Biochemist: The starting design is an antibody Fv against a bacterial ribosomal protein eL8/eL30/eS12/Gadd45 domain-containing protein.

Target: MSREQLRLLGLARRAGAVVVGTEAVRRSLRRGELGVVVLAGDCSRRVEEKVGRLARYRGVPTIVGPEAAELGRILGKGPVGSAGVKRGELARGILQSRSLDFSSTSVEER

Starting design: VH: QITLKESGPTLVKPTQTLTLTCTFSGFVFTLGEIFISWIRQPPGKALEWLALINGLDKKFNNPSLKSRLTVTKDTSKNQVVLTMTNMDPVDTATYYCARLRSNGSFGYWGQGTLVTVSS VL: DIQMTQSPSSLSTSVGDRVTITCRASQGIKKNLAWYQQKPGKAPKLLIYEASYLQSGVASRFSGSGSGTDFTFTISSLQPEDVATYFCQQASRKTVTFGQGTKLEIK

Backbone model:
């Protein structure tokens, strides 16, 4: 995540718009409540499979955040493997402030 | 704990093909926002970017070296492999693998492996 | 391709001094610039990302500024452990380019 995305995540936490933890995130995904999912940079394969697959199935974008310890500090918690931001202005802001995207137009060999 | 480690030959003769493996742990490589990069540094010289690959098999090569480079992945083994053809003494360098973040910076580096190209 | 030019190429100064290193991009890269420290025989260590943001766990005496083409890296008060080579790096327009480095020594 970029610095601007981290700032917006902090705002979302203070606004009560953040869901923390794998099971809470999965519950909110099933209810259609989330606009974006954040996975810790060191999240386990199990967390990625349980949260990431469900997010993709539900059409909710997933972004990679800092490591679980740092993500937890930003969210005022212990280590956090996954978090979600409720649909709304802050989730849209986080998606719109995506930084460099090497997936779009690099020099590629075929 | 995120780690990366380079492995492969340390001595290669001119014209031979170099194959290096980056073995990583502590993160899931199947996410499209995570790239692993190969970067080299000749002794006493600048770092030079070689290639990028993500877990969805999106690849980018340094245009000045594109004809000599192949990067591949084996997600099940947590490995990325660099192949570089027609090695020359000027290719003598420390070769690193590193993880590129979406903010455009390399937060995690392997220790590097020195590859010497000499007859 | 985007060229990154660092200045100076080497610098010798005293403990406690303020150190300034500059990096210039041949084309505008907004704030897409990082700074690294590298000690002999070691991999680079990320210090600054997005031109001005301190990486977690990095000492606060390190700072960065700039946007567009002109960027500055500063050590507010040089410490003995800061003897190293420093590099800028851009990742913009689907390329990665490193500056040639600045070797920092203590008198």
């Amino acid at each position: 995540m970029s610095r601007e995305q981290l700032r917006l995540l902090g705002l979302a936490r203070r606004a009560g718009a953040v869901v923390v933890g794998t099971e809470a995130v999965r519950r909110s995904l099933r209810r259609g409540e989330l606009g974006v999912v954040v996975l810790a940079g060191d999240c386990s394969r199990r967390v990625e499979e349980k949260v990431g697959r469900l997010a993709r199935y539900r059409g909710v974008p997933t972004i990679v955040g800092p490591e679980a310890a740092e993500l937890g500090r930003i969210l005022g918690k212990g280590p956090v493997g996954s978090a979600g931001v409720k649909r709304g202005e802050l989730a849209r802001g986080i998606l719109q402030s995506r930084s460099l995207d090497f997936s779009s137009t690099s020099v590629e060999e075929r | 704990q995120i780690t990366l480690k380079e492995s492969g030959p340390t001595l290669v003769k001119p014209t031979q093909t170099l194959t290096l493996t980056c073995t990583f742990s502590g993160f899931v490589f199947t996410l499209g926002e995570i790239f692993i990069s190969w970067i080299r540094q000749p002794p006493g010289k600048a770092l030079e970017w070689l290639a990028l690959i993500n877990g969805l098999d999106k690849k980018f090569n340094n245009p000045s070296l594109k004809s000599r480079l192949t990067v591949t992945k084996d997600t099940s083994k947590n490995q990325v492999v660099l192949t570089m053809t027609n090695m020359d003494p000027v290719d003598t360098a420390t070769y690193y693998c590193a993880r590129l973040r979406s903010n455009g910076s390399f937060g995690y580096w392997g220790q590097g492996t020195l590859v010497t190209v000499s007859s | 391709d985007i060229q990154m030019t660092q200045s100076p190429s080497s610098l010798s100064t005293s403990v406690g001094d303020r150190v300034t290193i500059t990096c210039r991009a041949s084309q505008g890269i907004k704030k897409n610039l990082a700074w690294y420290q590298q000690k002999p025989g070691k991999a680079p260590k990320l210090l600054i990302y997005e031109a001005s943001y301190l990486q977690s766990g990095v000492a606060s005496r390190f700072s960065g500024s700039g946007s567009g083409t002109d960027f500055t890296f500063t050590i507010s008060s040089l410490q003995p452990e800061d003897v190293a080579t420093y590099f800028c790096q851009q990742a913009s327009r689907k390329t990665v380019t490193f500056g040639q480095g600045t070797k920092l020594e203590i008198k």

How does it sit?

Structural biologist: All structures and outcomes here are computed rather than measured, so real binding may differ. Numbering is sequential along each chain, not by an antibody scheme.

Heavy-chain F35, L52, F60 and L100 and light-chain A91 and V96 surround target F102. CDR-H1 lies against target L39, E48 and V64, while heavy-chain I2, R99 and Y108 meet the loops bearing target G41, D42 and E67. CDR-L2 covers target S2 and R3.

Biochemist: What does light-chain K94->Q do?

Structural biologist: This CDR-L3 lysine grazes target F102, S104 and S106. The predicted effect is neutral, so the start remains the working design. Glutamine rests on F102 and heavy-chain E33 gains a salt bridge to target R98, without evident benefit.

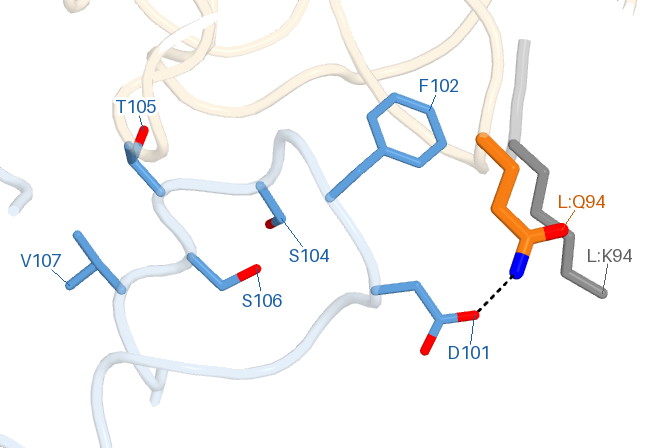
Light-chain K94->Q near target F102, S104 and S106, with the old side chain gray, the new one orange and target residues blue. Here and below, any dashes link polar atoms that lie close in one sampled model; the description keeps to bonds found in a majority of the models.

Biochemist: And heavy-chain K59->N, in CDR-H2?

Structural biologist: The lysine only brushes target E108. The calculation has no preference, and lysine stays. Asparagine makes no lasting contact, suggesting a peripheral position.

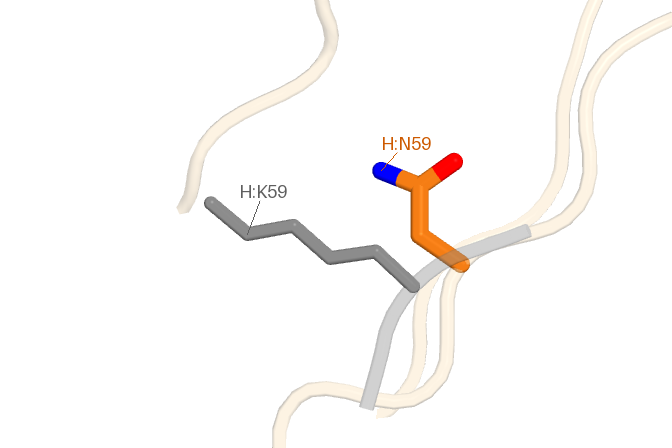
Heavy-chain K59->N, with no target residue close enough to draw.

Biochemist: What about heavy-chain V28->R?

Structural biologist: This CDR-H1 valine lies against target E48. The change is a large predicted loss, and the antibody can no longer be placed reliably. Arginine might seem a partner for glutamate, but its bulk, or repulsion from nearby target R45 and R46, may prevail.

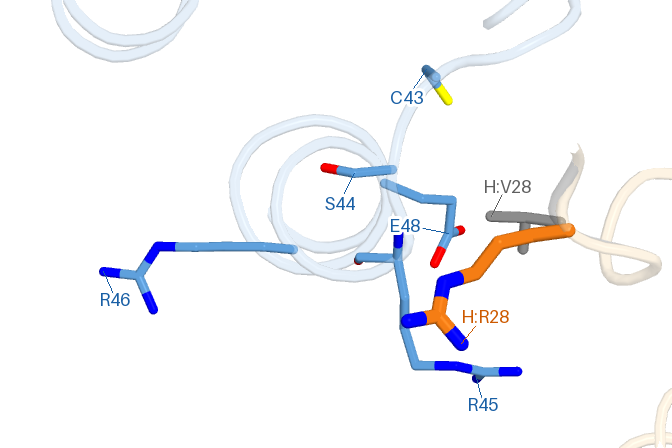
Heavy-chain V28->R, laid onto the earlier design's pose, near target R45, R46 and E48.

Biochemist: Light-chain E50->D?

Structural biologist: This CDR-L2 glutamate contacts target S2 and hydrogen-bonds to the R3 backbone. The candidate is less likely to bind, by the model, and its placement is uncertain. Aspartate keeps the charge but may be too short to reach.

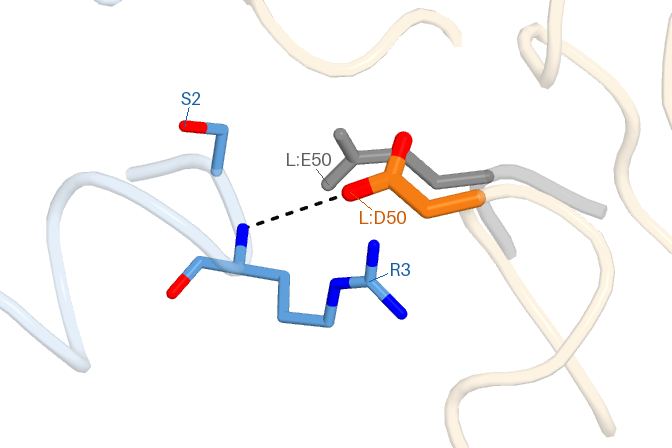
Light-chain E50->D beside target S2 and R3.

Biochemist: How does heavy-chain F60->L/N61->T/N103->V fare?

Structural biologist: In CDR-H2, F60 presses on target F102 and N61 skims target E109; in CDR-H3, N103 skims target M1 and S2. The prediction is about level, so none is kept. Leucine still meets F102, threonine has no steady partner, and valine contacts S2. Position 60 may not need a ring.

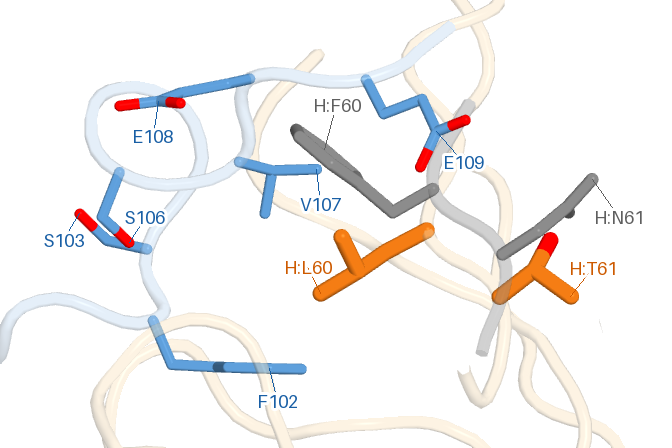
Heavy-chain F60->L/N61->T near target F102 and E109.

Biochemist: And heavy-chain F27->Q?

Structural biologist: This CDR-H1 ring makes only faint contact with target G41. Glutamine is strongly disfavored by the calculation, with no dependable binding position. That faint contact doesn't explain it; perhaps the ring supports its own loop.

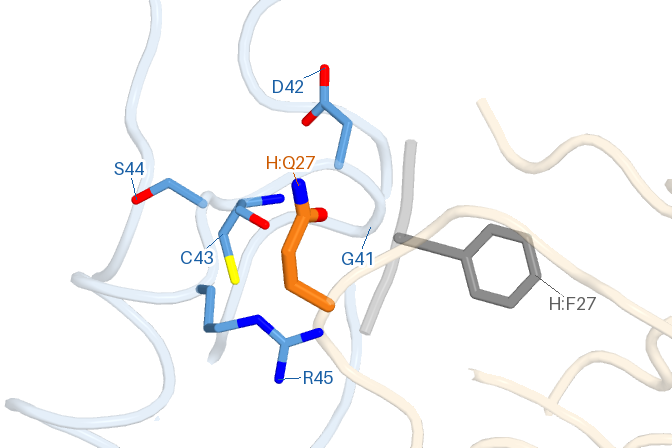
Heavy-chain F27->Q near target G41 and D42.

Biochemist: Heavy-chain R99->K with light-chain S56->G/T95->V?

Structural biologist: R99, in CDR-H3, hydrogen-bonds to the target G41 backbone. Light-chain S56 has no stable contact, and T95 grazes target F102. The predicted effect is negative, and the complex is poorly defined. Lysine may not reproduce arginine's bonding geometry, but no single change can be blamed.

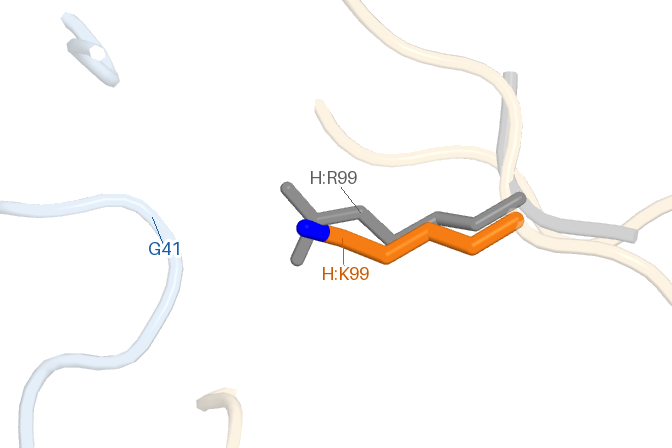
Heavy-chain R99->K beside target G41.

Biochemist: What happens with light-chain Y53->R?

Structural biologist: This CDR-L2 tyrosine rests against target R3. The candidate is far less likely to bind, by the model, which finds no convincing arrangement. An aromatic face suits an arginine neighbor, whereas another positive charge probably repels it.

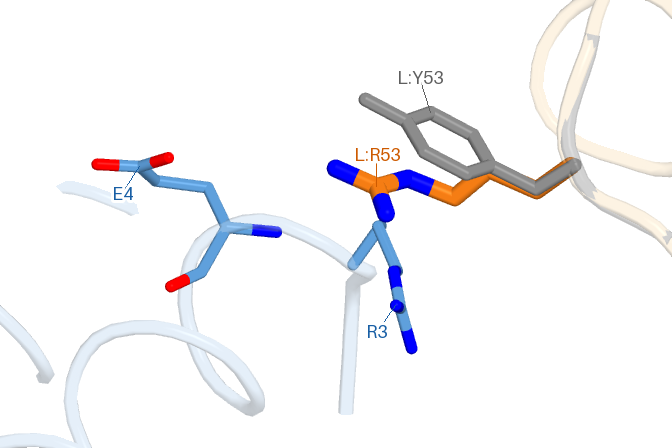
Light-chain Y53->R, laid onto the earlier design's pose, near target R3 and E4.

Biochemist: And heavy-chain F35->L?

Structural biologist: This CDR-H1 ring sits against target F102. The change is a large predicted gain and enters the working design. Leucine keeps that contact while the antibody shifts: heavy-chain L100 now meets target L100, and the light-chain K94 backbone hydrogen-bonds to target D101. A smaller hydrophobic side chain may let the target loop settle better.

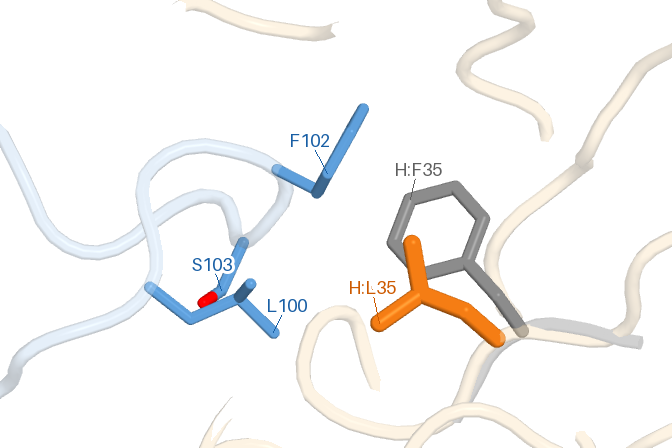
Heavy-chain F35->L near target L100, F102 and S103.

Biochemist: Heavy-chain E33->G/R101->S/S102->G?

Structural biologist: E33, in CDR-H1, contacts target I63, V64, S103 and T105 and bonds to the V64 backbone. In CDR-H3, R101 brushes target L100 and S102 bonds to the target M1 backbone. The predicted effect is neutral, and nothing is adopted. The new residues touch only lightly, while light-chain K94 gains packing against target D101. Either those hydrogen bonds matter little or opposing effects cancel.

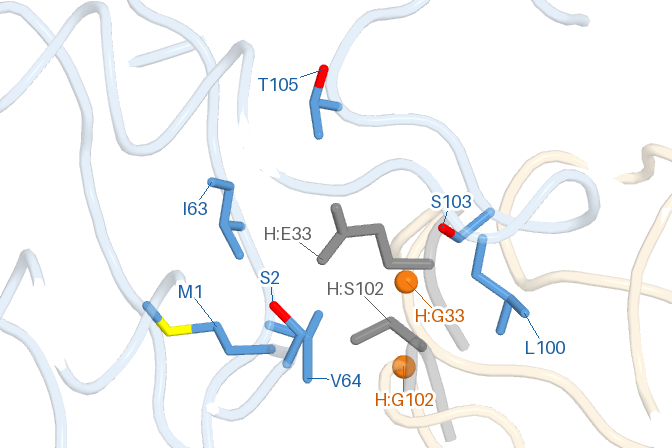
Heavy-chain E33->G/S102->G near target M1, V64 and S103.

Biochemist: What about heavy-chain E33->V with light-chain R93->G/V96->I?

Structural biologist: E33 has those same contacts. In CDR-L3, the R93 backbone bonds to target D101 and V96 flanks target F102. The calculation strongly disfavors the set and cannot place it with confidence. Isoleucine might crowd F102, or valine strain CDR-H1, but the causes aren't separable.

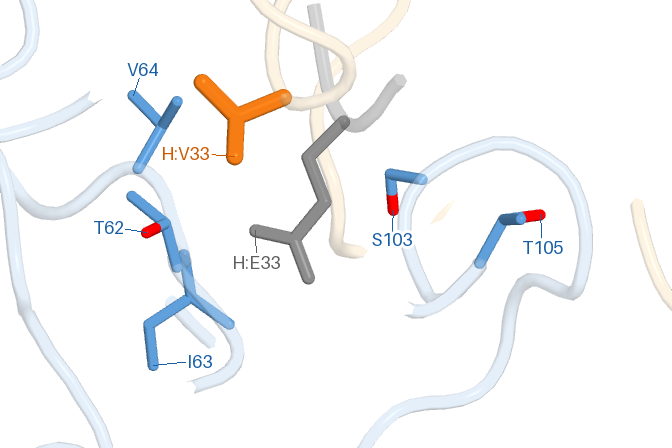
Heavy-chain E33->V near target I63, V64 and S103.

Biochemist: Light-chain T95->E?

Structural biologist: This CDR-L3 threonine just reaches target F102. Binding is about as likely, by the model, so threonine stays. Glutamate is similarly marginal, and the light-chain K94 bond to target D101 disappears at no apparent cost.

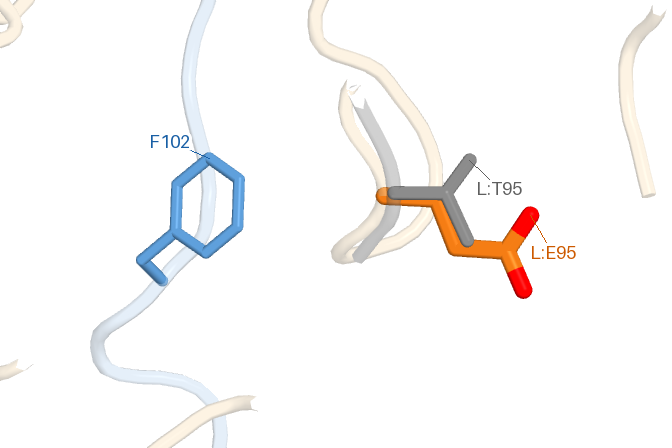
Light-chain T95->E near target F102.

Biochemist: And heavy-chain S102->G alone?

Structural biologist: The serine hydrogen-bonds to the target M1 backbone. The predicted effect is positive, and glycine joins the working design. It merely grazes target M1, S2, S99 and L100, so contacts don't explain the gain. Extra room or backbone freedom may help CDR-H3, a benefit perhaps masked in the earlier combination.

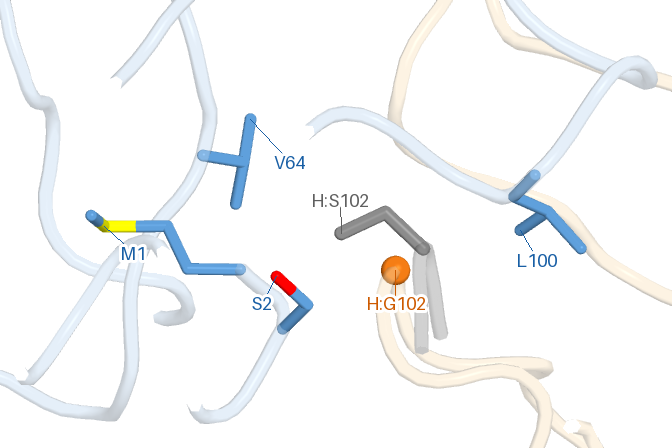
Heavy-chain S102->G near target M1, S2 and L100.

Biochemist: Heavy-chain G32->S/E33->G with light-chain R93->G?

Structural biologist: G32 skims target F102 through S104. E33 contacts target I63, V64 and S103, bonds to the V64 backbone and forms a salt bridge with target R98. The R93 backbone bonds to target D101. The calculation favors this candidate, which becomes the working design. Serine nestles against target S103 and bonds to its backbone, while both glycines make only slight contact. The new bond and looser loops may outweigh the losses, but credit belongs to the set.

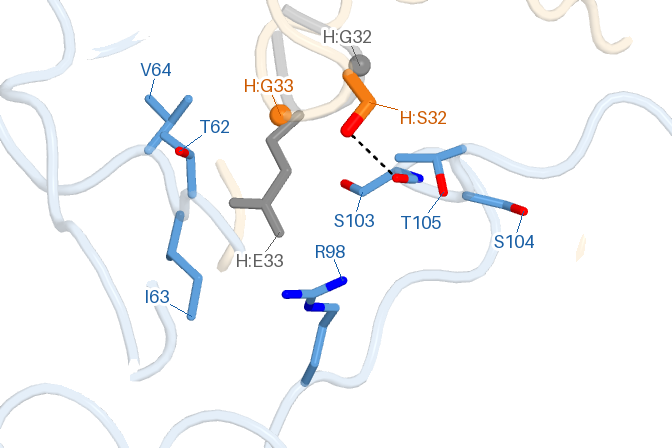
Heavy-chain G32->S/E33->G near target V64, R98 and S103.

Biochemist: How about heavy-chain F60->Y/L100->I/G104->I?

Structural biologist: F60 contacts target F102. In CDR-H3, L100 contacts target L100 and F102, and G104 brushes target L100. This is a predicted loss. Heavy-chain Y60 and I104 meet F102, but I100 only grazes target S103, and heavy-chain S32 and N54 lose their bonds to the target backbone. The reshaped pocket probably seats the loop less well.

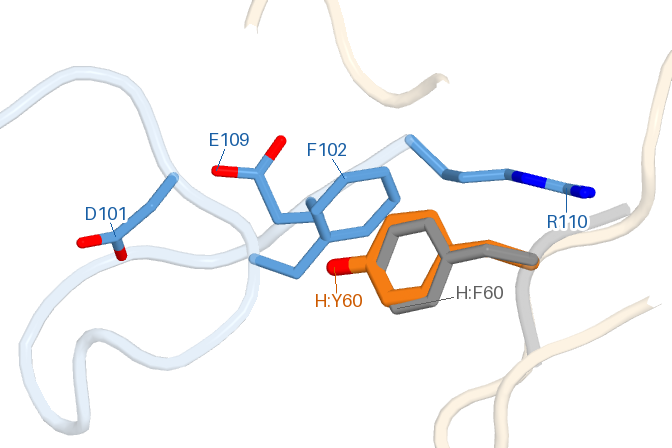
Heavy-chain F60->Y near target D101, F102 and E109.

Biochemist: And heavy-chain G33->E/I34->L/G102->S?

Structural biologist: G33 skims target V64 and S103, I34 rests on V64, and G102 skims target M1, S2 and L100. The candidate is less likely to bind, by the model. Glutamate and serine recover their former bonds, the serine backbone also bonds to target S99, and leucine still meets V64, but heavy-chain L31 leaves target L39. Added polar contacts apparently don't make up for a poorer fit.

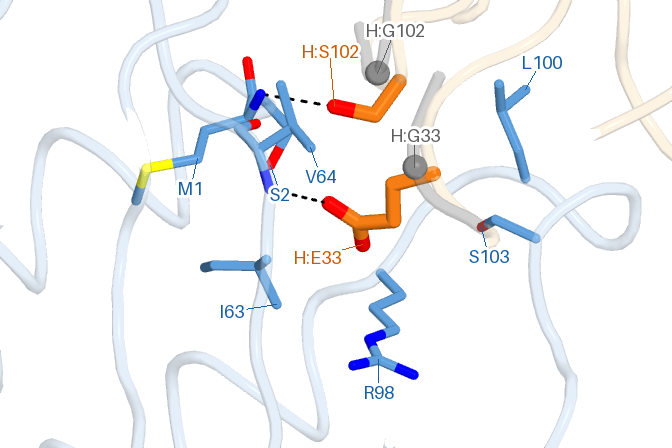
Heavy-chain G33->E/G102->S near target M1, V64 and R98.

Biochemist: Heavy-chain F27->L?

Structural biologist: The ring lightly touches target G41 and D42. The predicted effect is strongly negative. Leucine still grazes G41, but heavy-chain R99 loses its bond there, even as heavy-chain V28 meets target E48 and heavy-chain K58 forms a salt bridge with target E109. With glutamine also disfavored, the ring's shape, beyond its hydrophobicity, probably braces this region.

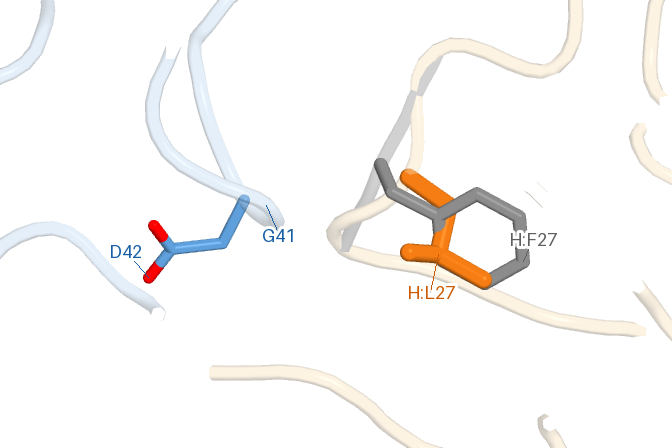
Heavy-chain F27->L near target G41 and D42.

Biochemist: What about heavy-chain L52->W/K58->H with light-chain A91->M?

Structural biologist: In CDR-H2, L52 contacts target F102 and K58 brushes target S104 and S106. A91, in CDR-L3, grazes target L100 and F102. The result is a large predicted loss. Tryptophan meets F102, histidine meets target S103, and methionine meets target L100 and F102. The antibody shifts and gains other contacts, but heavy-chain F60 leaves F102, and heavy-chain S32 and N54 lose their bonds to the target backbone. Together, the changes may overfill the pocket.

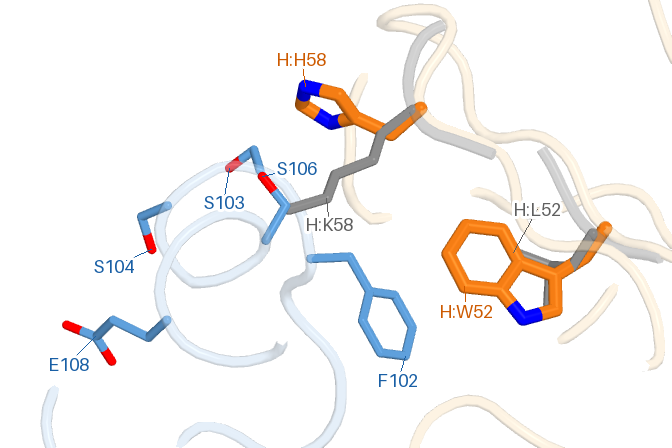
Heavy-chain L52->W/K58->H near target F102, S103 and S104.

Biochemist: Which design comes out best overall?

Structural biologist: The one carrying heavy-chain G32->S/E33->G/F35->L/S102->G and light-chain R93->G. It is a large predicted gain over the start, with a confidently modelled interface.

Final design: VH: QITLKESGPTLVKPTQTLTLTCTFSGFVFTLSGILISWIRQPPGKALEWLALINGLDKKFNNPSLKSRLTVTKDTSKNQVVLTMTNMDPVDTATYYCARLRGNGSFGYWGQGTLVTVSS VL: DIQMTQSPSSLSTSVGDRVTITCRASQGIKKNLAWYQQKPGKAPKLLIYEASYLQSGVASRFSGSGSGTDFTFTISSLQPEDVATYFCQQASGKTVTFGQGTKLEIK

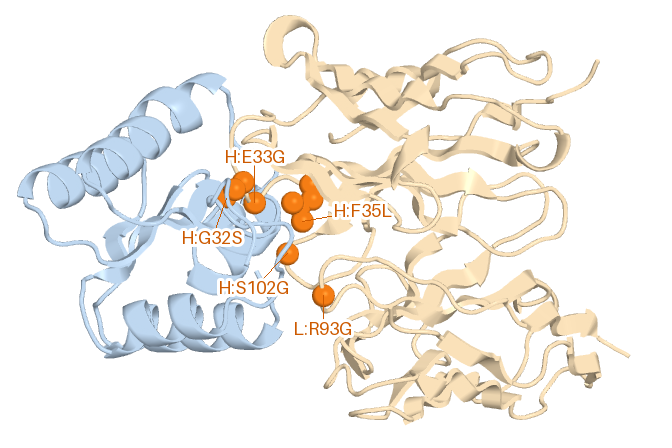
The whole final complex, with the target pale blue, the binder pale orange and side chains that differ from the start as orange spheres.

Biochemist: So what does this target want from a binder?

Structural biologist: The predictions favor a hydrophobic pocket with room for target F102, built from heavy-chain L35, L52, F60 and L100 and light-chain V96. Leucine at heavy-chain 35 gives the clearest single gain. At the rim, small polar heavy-chain S32 and N54 bond to the target loop's backbone. Glycine is favored at heavy-chain 102 and, in combination with S32, at heavy-chain 33 and light-chain 93.

Elsewhere, they favor keeping aliphatic heavy-chain L31 and I34 on target V64, heavy-chain R99 and Y108 bonded to target G41 and E67, and phenylalanine at heavy-chain 27. Target R3 is best served by light-chain E50, with its full reach, and aromatic Y53.

They argue against arginine at heavy-chain 28 or light-chain 53, against crowding the pocket, and against assuming that extra hydrogen bonds mean a better fit.